The target is methylated-DNA--protein-cysteine methyltransferase from bacteria.

Target sequence: MNSDWLAICATVEAIPRGRVASYGQVAELAGLPGRARLVGRVLSHLPPGSEVPWQRVVNARGEISLPDDAGARQRRLLEREGVSFSASGKIDMRRFGVLA

Starting nanobody, numbered sequentially rather than by an antibody scheme: QVQLVESGGGLVQAGGSLRLSCTASGRTDGILIMAWFRQAPGKEREFLATVVWSSGNTYYMDSVKGRFTISRDKGKNTVYLQMDSLKPEDTAVYYCTAEVSWVDFKEYWGQGTQVTVSS

Here is the predicted structure of the unmutated complex.
């Protein structure tokens, strides 16, 4: 694993339970400004059994970007952490974001 | 602001051990991540290991995994790097870093501590 991979994993682990961060916020804290797509790539390739809380990363609008079953699983995991979704499927980033 | 002070560097023979410490002071209530880097003469700065402050979970570069151990003591605002089986190639200035805030993404660096491994 390279240093970018490890920095992203450590940054995502720092997101508290019940809170979310955007891909861009993770990239910035990991020392990789502008590399939000790399964050997505790292999180999509986590090894089986990883404890990195990938579910806590959403887009800047508070939306789940993952399609189908993966998106549904992410939502269930976040709901178990106490995160609420609006009728349109958005998370209130003022309430649940790491900056709140 | 946050100040980081490294200690524990010095001269050691190959095969030996050293324990580095880095203590954070100032506005430390928001520490998220602390890490160790090193820079040898004429080389680029190299990331070594990181610890997530809240959980204590650790991540290592392959070059040091199994020989170096990062740990932290939250009560002392201190991160450690235990370095075992040292080699001459480990000779470098070792730097501690801290990332403190989601708001400004501020990264703080210590002044560094010299580690010299003789053959």
């Amino acid at each position: 694993m390279n240093s970018d991979w490890l920095a992203i994993c450590a940054t995502v682990e720092a997101i508290p339970r019940g809170r979310v961060a955007s891909y861009g916020q993770v990239a910035e804290l990991a020392g990789l400004p502008g590399r939000a797509r790399l964050v997505g790539r790292v999180l999509s390739h986590l090894p089986p059994g990883s404890e990195v809380p990938w579910q806590r990363v959403v887009n800047a609008r508070g939306e789940i970007s993952l399609p189908d079953d993966a998106g549904a699983r992410q939502r269930r995991l976040l709901e178990r952490e106490g995160v609420s979704f609006s009728a349109s499927g958005k998370i209130d980033m003022r309430r649940f974001g790491v900056l709140a | 602001q946050v100040q980081l002070v490294e200690s524990g560097g010095g001269l050691v023979q190959a095969g030996g051990s050293l324990r580095l410490s880095c203590t954070a002071s100032g506005r430390t209530d928001g520490i998220l991540i602390m890490a160790w880097f090193r820079q040898a003469p004429g080389k680029e700065r190299e990331f070594l290991a990181t610890v997530v402050w809240s959980s204590g979970n650790t991540y290592y570069m392959d070059s040091v995994k199994g020989r170096f151990t990062i740990s932290r003591d939250k009560g002392k605002n201190t991160v450690y790097l235990q370095m075992d089986s040292l080699k001459p190639e480990d000779t470098a200035v070792y730097y501690c870093t801290a990332e403190v805030s989601w708001v400004d993404f501020k990264e703080y660096w210590g002044q560094g501590t010299q580690v010299t491994v003789s053959s």

All structures and outcomes here are computed: each verdict comes from a predicted complex, not from an assay.

The first mutant carries L32Y, and its predicted affinity for the target falls. Binder Leu32, in CDR1, rests against target Leu29, whereas the tyrosine mutant cannot be placed on the target with confidence. A rigid ring with a polar tip may fit poorly here. The starting sequence remains the working design.

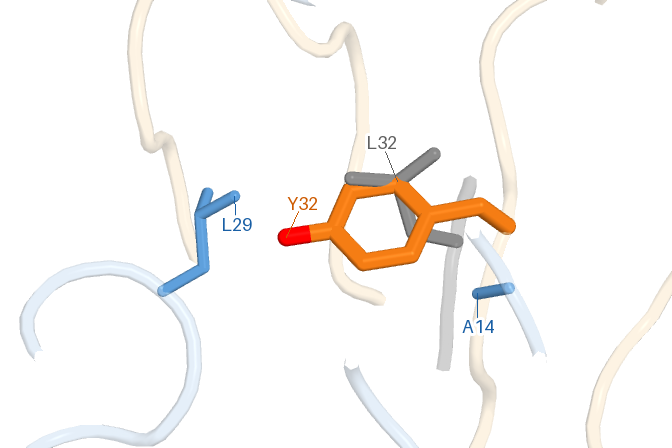
L32Y near target Ala14 and Leu29, with the old side chain in gray, the new one in orange and target residues in blue. Dashes in these pictures mark polar contacts in a single prediction; only those that persist from model to model count as bonds in the text.

Predicted binding with W102F is likely worse than that of the working design. Trp102, in CDR3, lies against target Thr11, Ile15, Ala21, Gln25, Leu29 and Val98. Phenylalanine yields no reliable complex, suggesting that its smaller ring cannot span this largely nonpolar patch. Tryptophan stays.

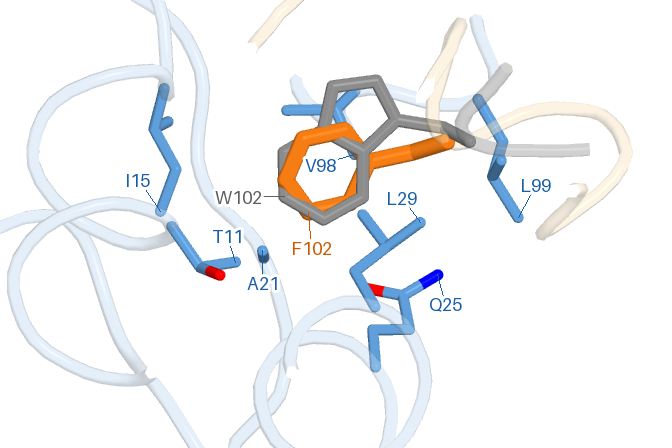
W102F with target Thr11, Ile15, Ala21, Gln25, Leu29, Val98 and Leu99.

Computed against the working design, F105K is positive for binding. Phe105 of CDR3 touches target Gln25, Glu28 and Leu29. Lysine gives up Gln25 but still lies along Glu28 and Leu29, and it forms a salt bridge with Glu28. Pairing with this acid probably accounts for the gain, and the mutation is carried forward.

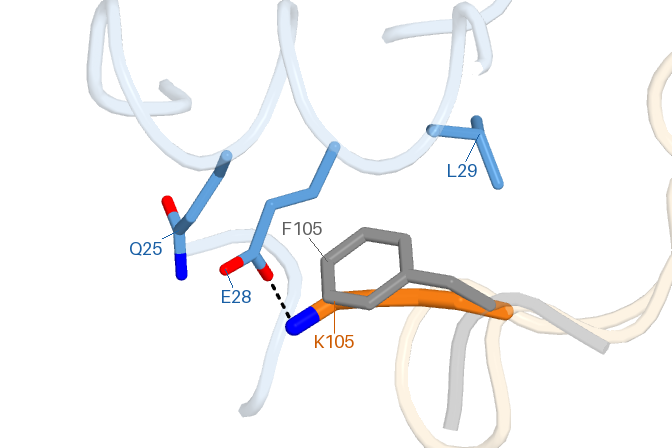
F105K with target Gln25, Glu28 and Leu29.

The S54I mutant is predicted to be a worse binder than the working design. Ser54, in CDR2, only grazes target Glu13, and isoleucine finds no lasting contact. So small a change in contacts hardly explains the decline, though an exposed hydrophobic group may suit the loop poorly. Serine is retained.

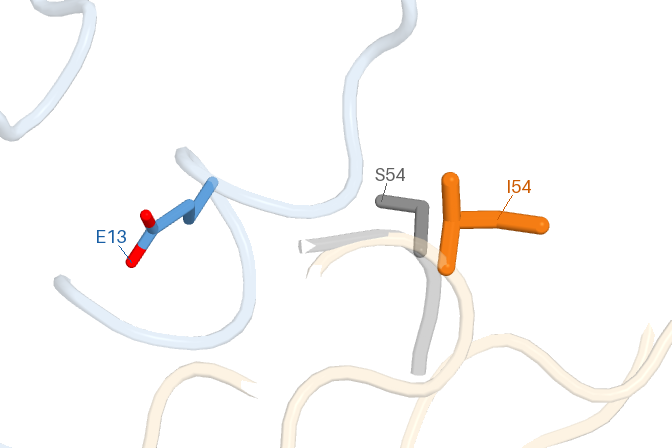
S54I with target Glu13.

For L32I, the predicted call is worse. Leucine's contact with target Leu29 gives way to an uncertain binding arrangement. Since isoleucine matches leucine in size and hydrophobicity, side-chain shape seems to matter at this position, and Leu32 stays.

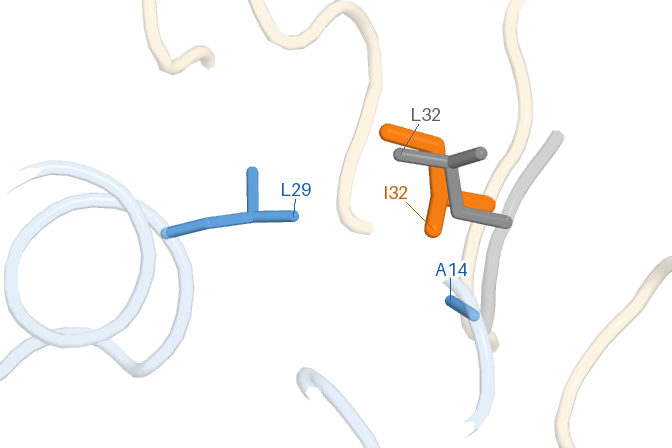
L32I with target Ala14 and Leu29.

If the binder undergoes V103A, its complex is expected to form far more readily. Valine and alanine alike merely brush target Leu99, so the local contacts do not explain the gain. Elsewhere in CDR3, binder Glu99 gains contact with target Leu29, hinting that the smaller residue lets the loop settle differently. V103A joins F105K in the working design.

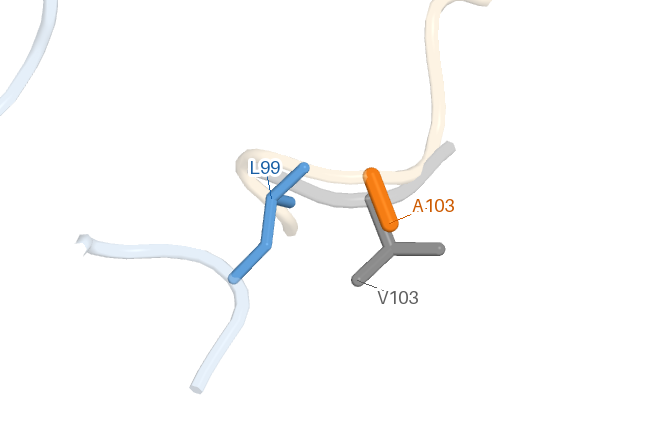
V103A with target Leu99.

With Y59V, modelled affinity falls sharply. Tyr59 of CDR2 lies across target Leu6, Cys9 and Ala10 and hydrogen-bonds to Glu13. Valine has neither the ring's reach nor its hydroxyl, and no dependable complex emerges. The mutation is dropped.

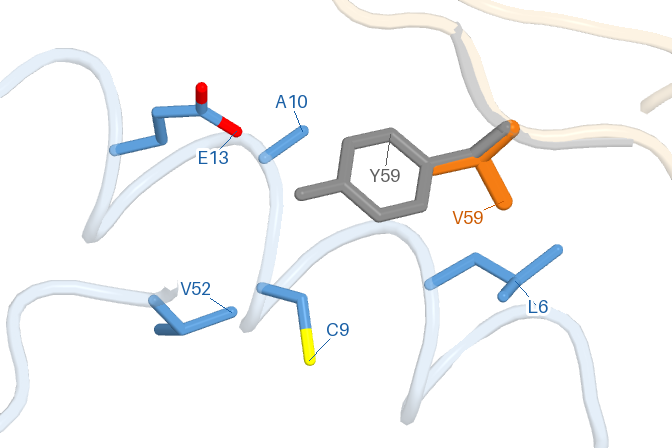
Y59V, laid onto the earlier design's pose, with target Leu6, Cys9, Ala10, Glu13 and Val52.

Predicted binding with Y59F is likely far worse than that of the working design. Phenylalanine keeps the ring and removes only the hydroxyl, yet the binder's placement again becomes uncertain. This points to the hydrogen bond with target Glu13 as a major part of tyrosine's contribution.

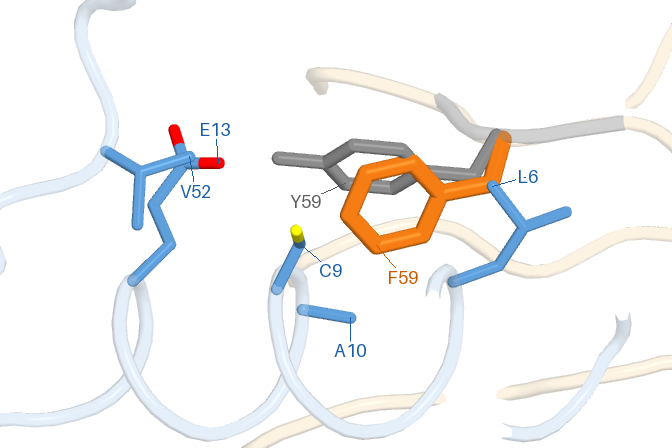
Y59F, laid onto the earlier design's pose, with target Leu6, Cys9, Ala10, Glu13 and Val52.

The computed outcome of Y59W is strongly negative for binding, and this mutant also lacks a trustworthy pose. Tryptophan can donate a hydrogen bond, but from a different place on a bulkier ring. The site appears to need tyrosine's geometry, which covers the target helix while reaching Glu13, so Tyr59 remains.

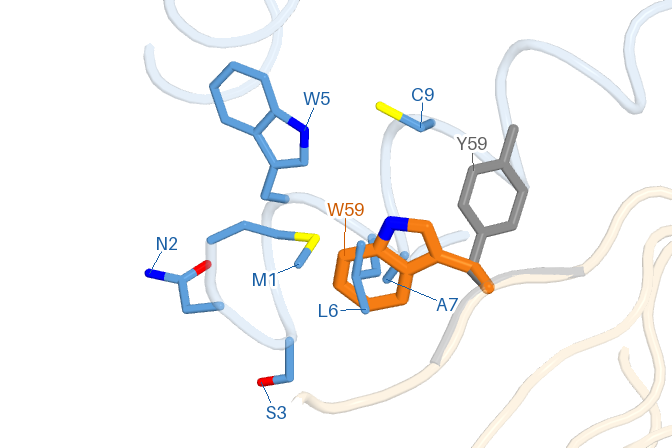
Y59W, laid onto the earlier design's pose, with target Met1, Asn2, Ser3, Trp5, Leu6, Ala7 and Cys9.

The S101R mutant is modelled as a much worse binder than the working design. Ser101 makes only glancing contact with target Leu29, and with arginine the complex is no longer confidently predicted. A long, charged side chain may disturb the seating of neighbouring binder Trp102. Serine is kept.

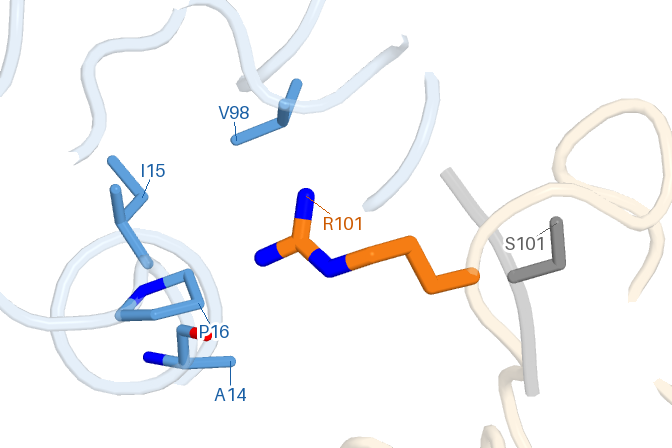
S101R, laid onto the earlier design's pose, with target Ala14, Ile15, Pro16 and Val98.

For E99K, the predicted call is far better. Binder Glu99, in CDR3, leans on target Leu29. Lysine preserves that contact and adds a hydrogen bond to the Leu29 backbone. Its amine can donate to a carbonyl oxygen, as a carboxylate cannot, which plausibly explains the improvement. E99K enters the working design alongside F105K and V103A.

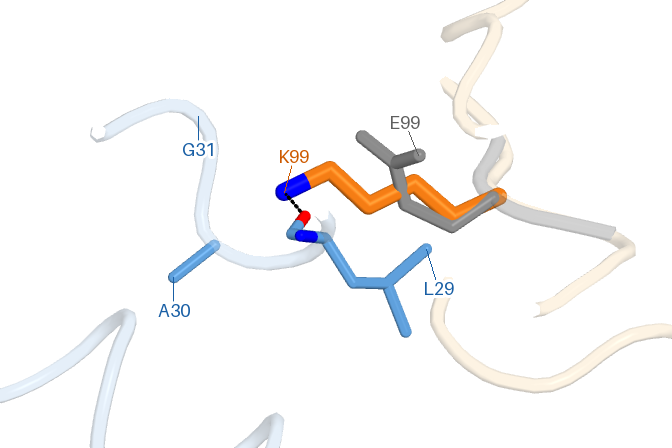
E99K with target Leu29, Ala30 and Gly31.

If the binder undergoes S101N, its complex is expected to form about as readily as before. Asparagine, like serine, scarcely reaches target Leu29. The position seems to accept a compact, neutral polar residue where it does not accept arginine, but nothing is gained and Ser101 stays.

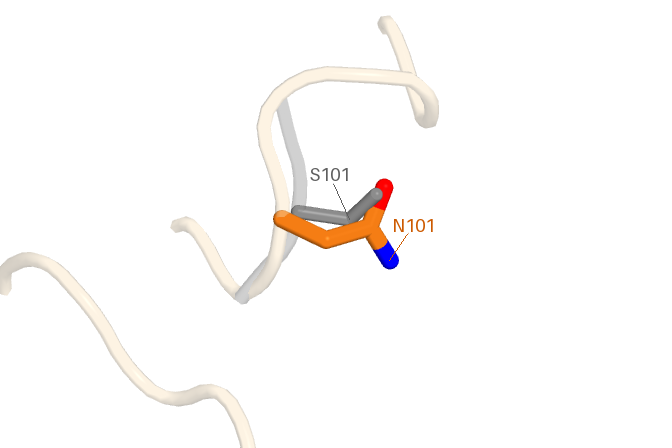
S101N, with no target residue close enough to be drawn.

When K99Y is introduced, predicted affinity drops steeply. Lysine's packing and backbone hydrogen bond at target Leu29 are replaced by faint contacts with Leu29 and Ala30. In CDR2, binder Ser55 also loses the hydrogen bond it makes to target Glu13 in the working design. Tyrosine, like lysine, lacks the original negative charge, so removing that charge is apparently not enough; a flexible donor seems to matter. Lys99 is retained.

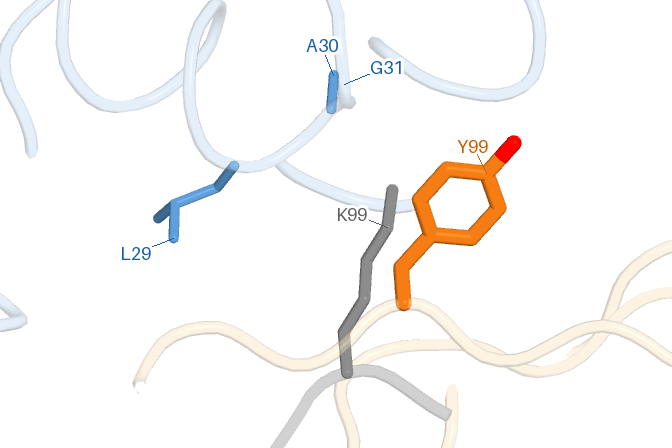
K99Y with target Leu29, Ala30 and Gly31.

Predicted binding with T50V is likely equal to that of the working design. Thr50, in CDR2, just reaches target Ala10, and valine, with a methyl in place of the hydroxyl, sits against it more fully. The closer nonpolar contact brings no clear benefit, and threonine is kept.

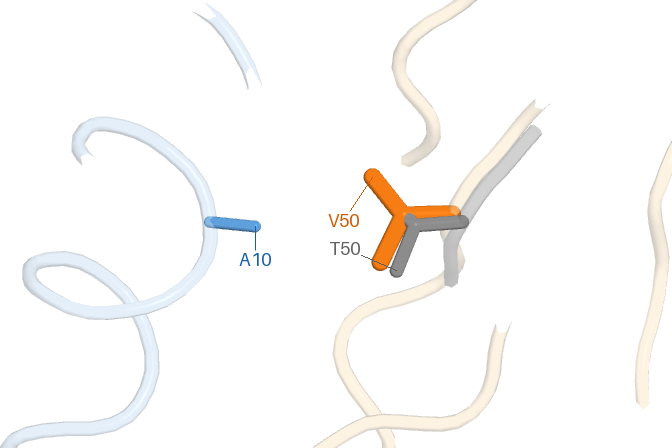
T50V with target Ala10.

In the computed comparison, W102V is strongly negative for binding. Trp102 now covers target Ala14 as well as its original patch, whereas valine holds no stable contact. Binder Lys105 also loses its packing against target Glu28, and a new contact between binder Leu32 and target Ala14 does not compensate. Together with W102F, this suggests that the large indole anchors CDR3, and it stays.

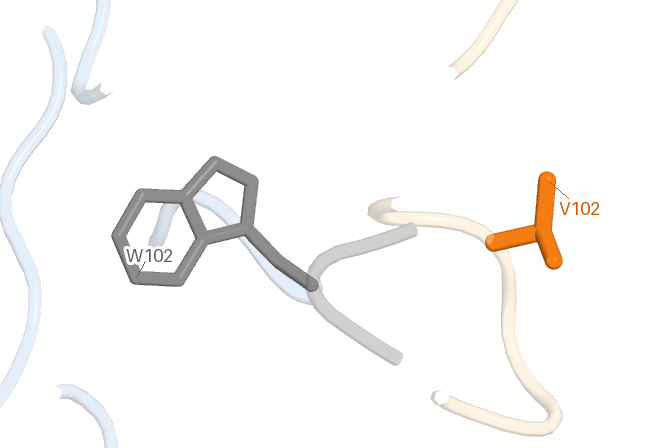
W102V, with the old binder laid onto the new pose and no target residue close enough to be drawn.

The V52I mutant is predicted to bind about as well as the working design. Binder Val52, in CDR2, meets target Ala10, Glu13 and Ala14; isoleucine retains Ala10 and Glu13. Around that glutamate, binder Tyr59 gains packing, while Ser55 loses its hydrogen bond and Asn57 its packing. The extra carbon seems only to redistribute contacts, so valine remains.

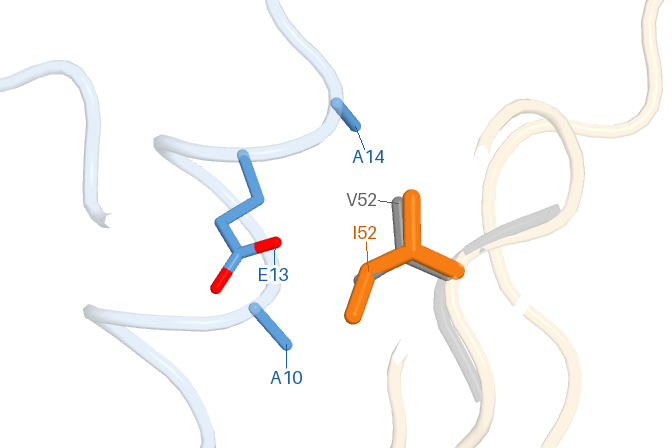
V52I with target Ala10, Glu13 and Ala14.

For S55N, the predicted call is no appreciable difference. Serine's hydrogen bond to target Glu13 dwindles to a marginal contact with asparagine. Binder Tyr59 gains packing against Glu13, while binder Val52 loses touch with target Ala14. These shifts may offset one another, and the mutation is not adopted.

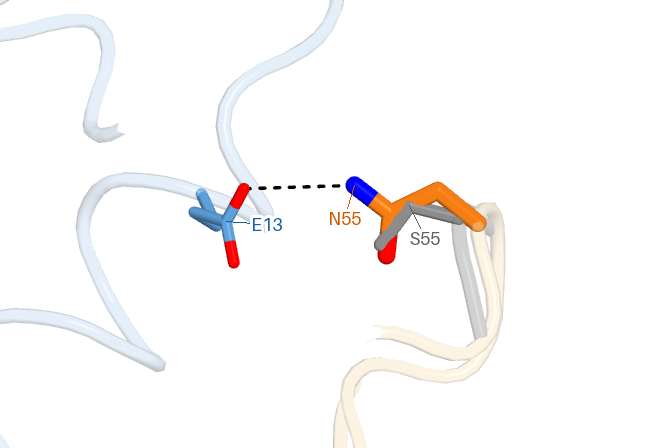
S55N with target Glu13.

If the binder undergoes L32P, its complex is expected to form far less readily. In the working design Leu32 only skims target Ala14 and Leu29, and proline actually sits more closely against Leu29, so contacts do not explain the loss. Given the tyrosine and isoleucine results, leucine may help shape CDR1, whose backbone proline would constrain. Leucine is kept.

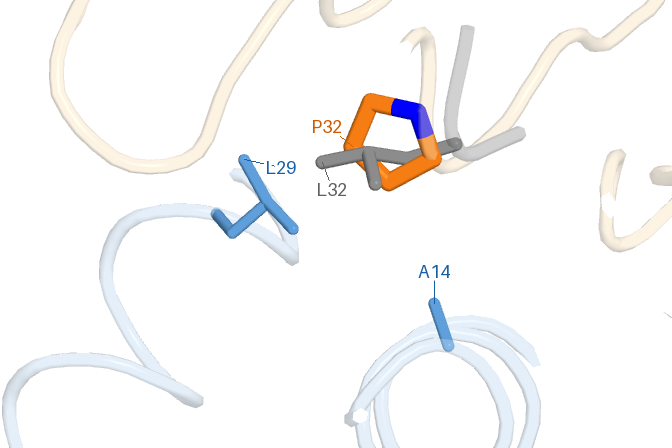
L32P with target Ala14 and Leu29.

With S55G, modelled affinity holds steady. Glycine gives up the hydrogen bond to target Glu13 and makes no persistent contact, while binder Tyr59 again gains packing against that residue. As with S55N, the serine's bond appears dispensable, perhaps because other CDR2 residues already engage Glu13. The working design is unchanged.

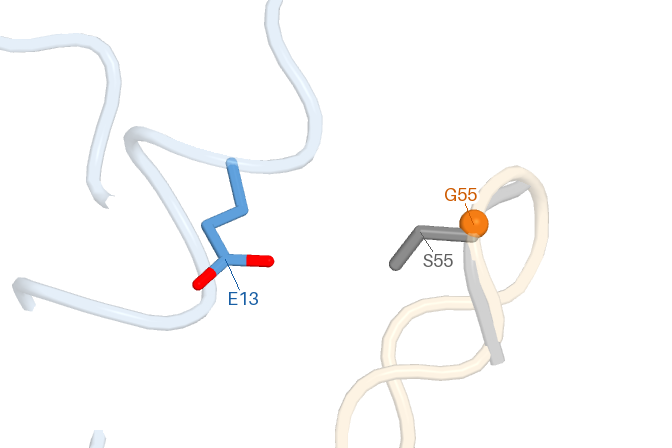
S55G with target Glu13.

The best design overall combines E99K, V103A and F105K, all in CDR3. It has a confidently modelled interface and is predicted to bind far better than the starting nanobody.

Final sequence: QVQLVESGGGLVQAGGSLRLSCTASGRTDGILIMAWFRQAPGKEREFLATVVWSSGNTYYMDSVKGRFTISRDKGKNTVYLQMDSLKPEDTAVYYCTAKVSWADKKEYWGQGTQVTVSS

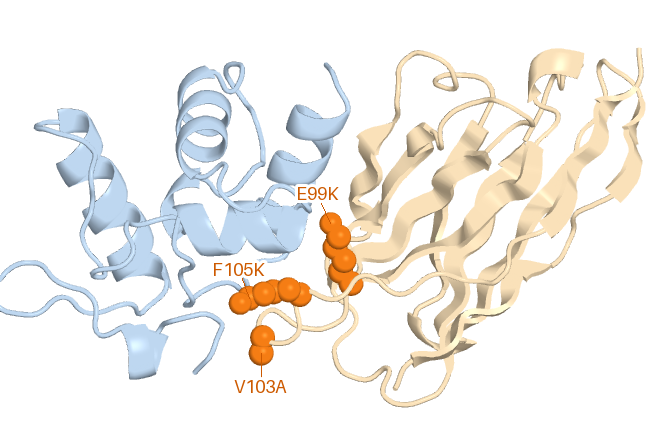
The whole final complex, with the target in pale blue, the binder in pale orange and the side chains that differ from the start as orange spheres.

For this target, the predictions favor two aromatic anchors on the binder: Trp102, spread over the patch that includes target Ile15, Leu29 and Val98, and Tyr59, lying on target Leu6, Cys9 and Ala10 with its hydroxyl at Glu13. They also favor lysine at binder position 99, to bond with the target's Leu29 backbone, lysine at 105, to pair with target Glu28, and a small alanine at 103. Binder Ile33, Phe47, Asn57 and Met61 contact the target's N-terminal helix, although their importance is untested. Positions 50, 52 and 55 tolerate the modest changes tried, as does 101 with asparagine, without predicted gain. The predictions argue against replacing either anchor, even with another aromatic, against exchanging Leu32 for tyrosine, isoleucine or proline, and against isoleucine at 54, tyrosine at 99 or arginine at 101.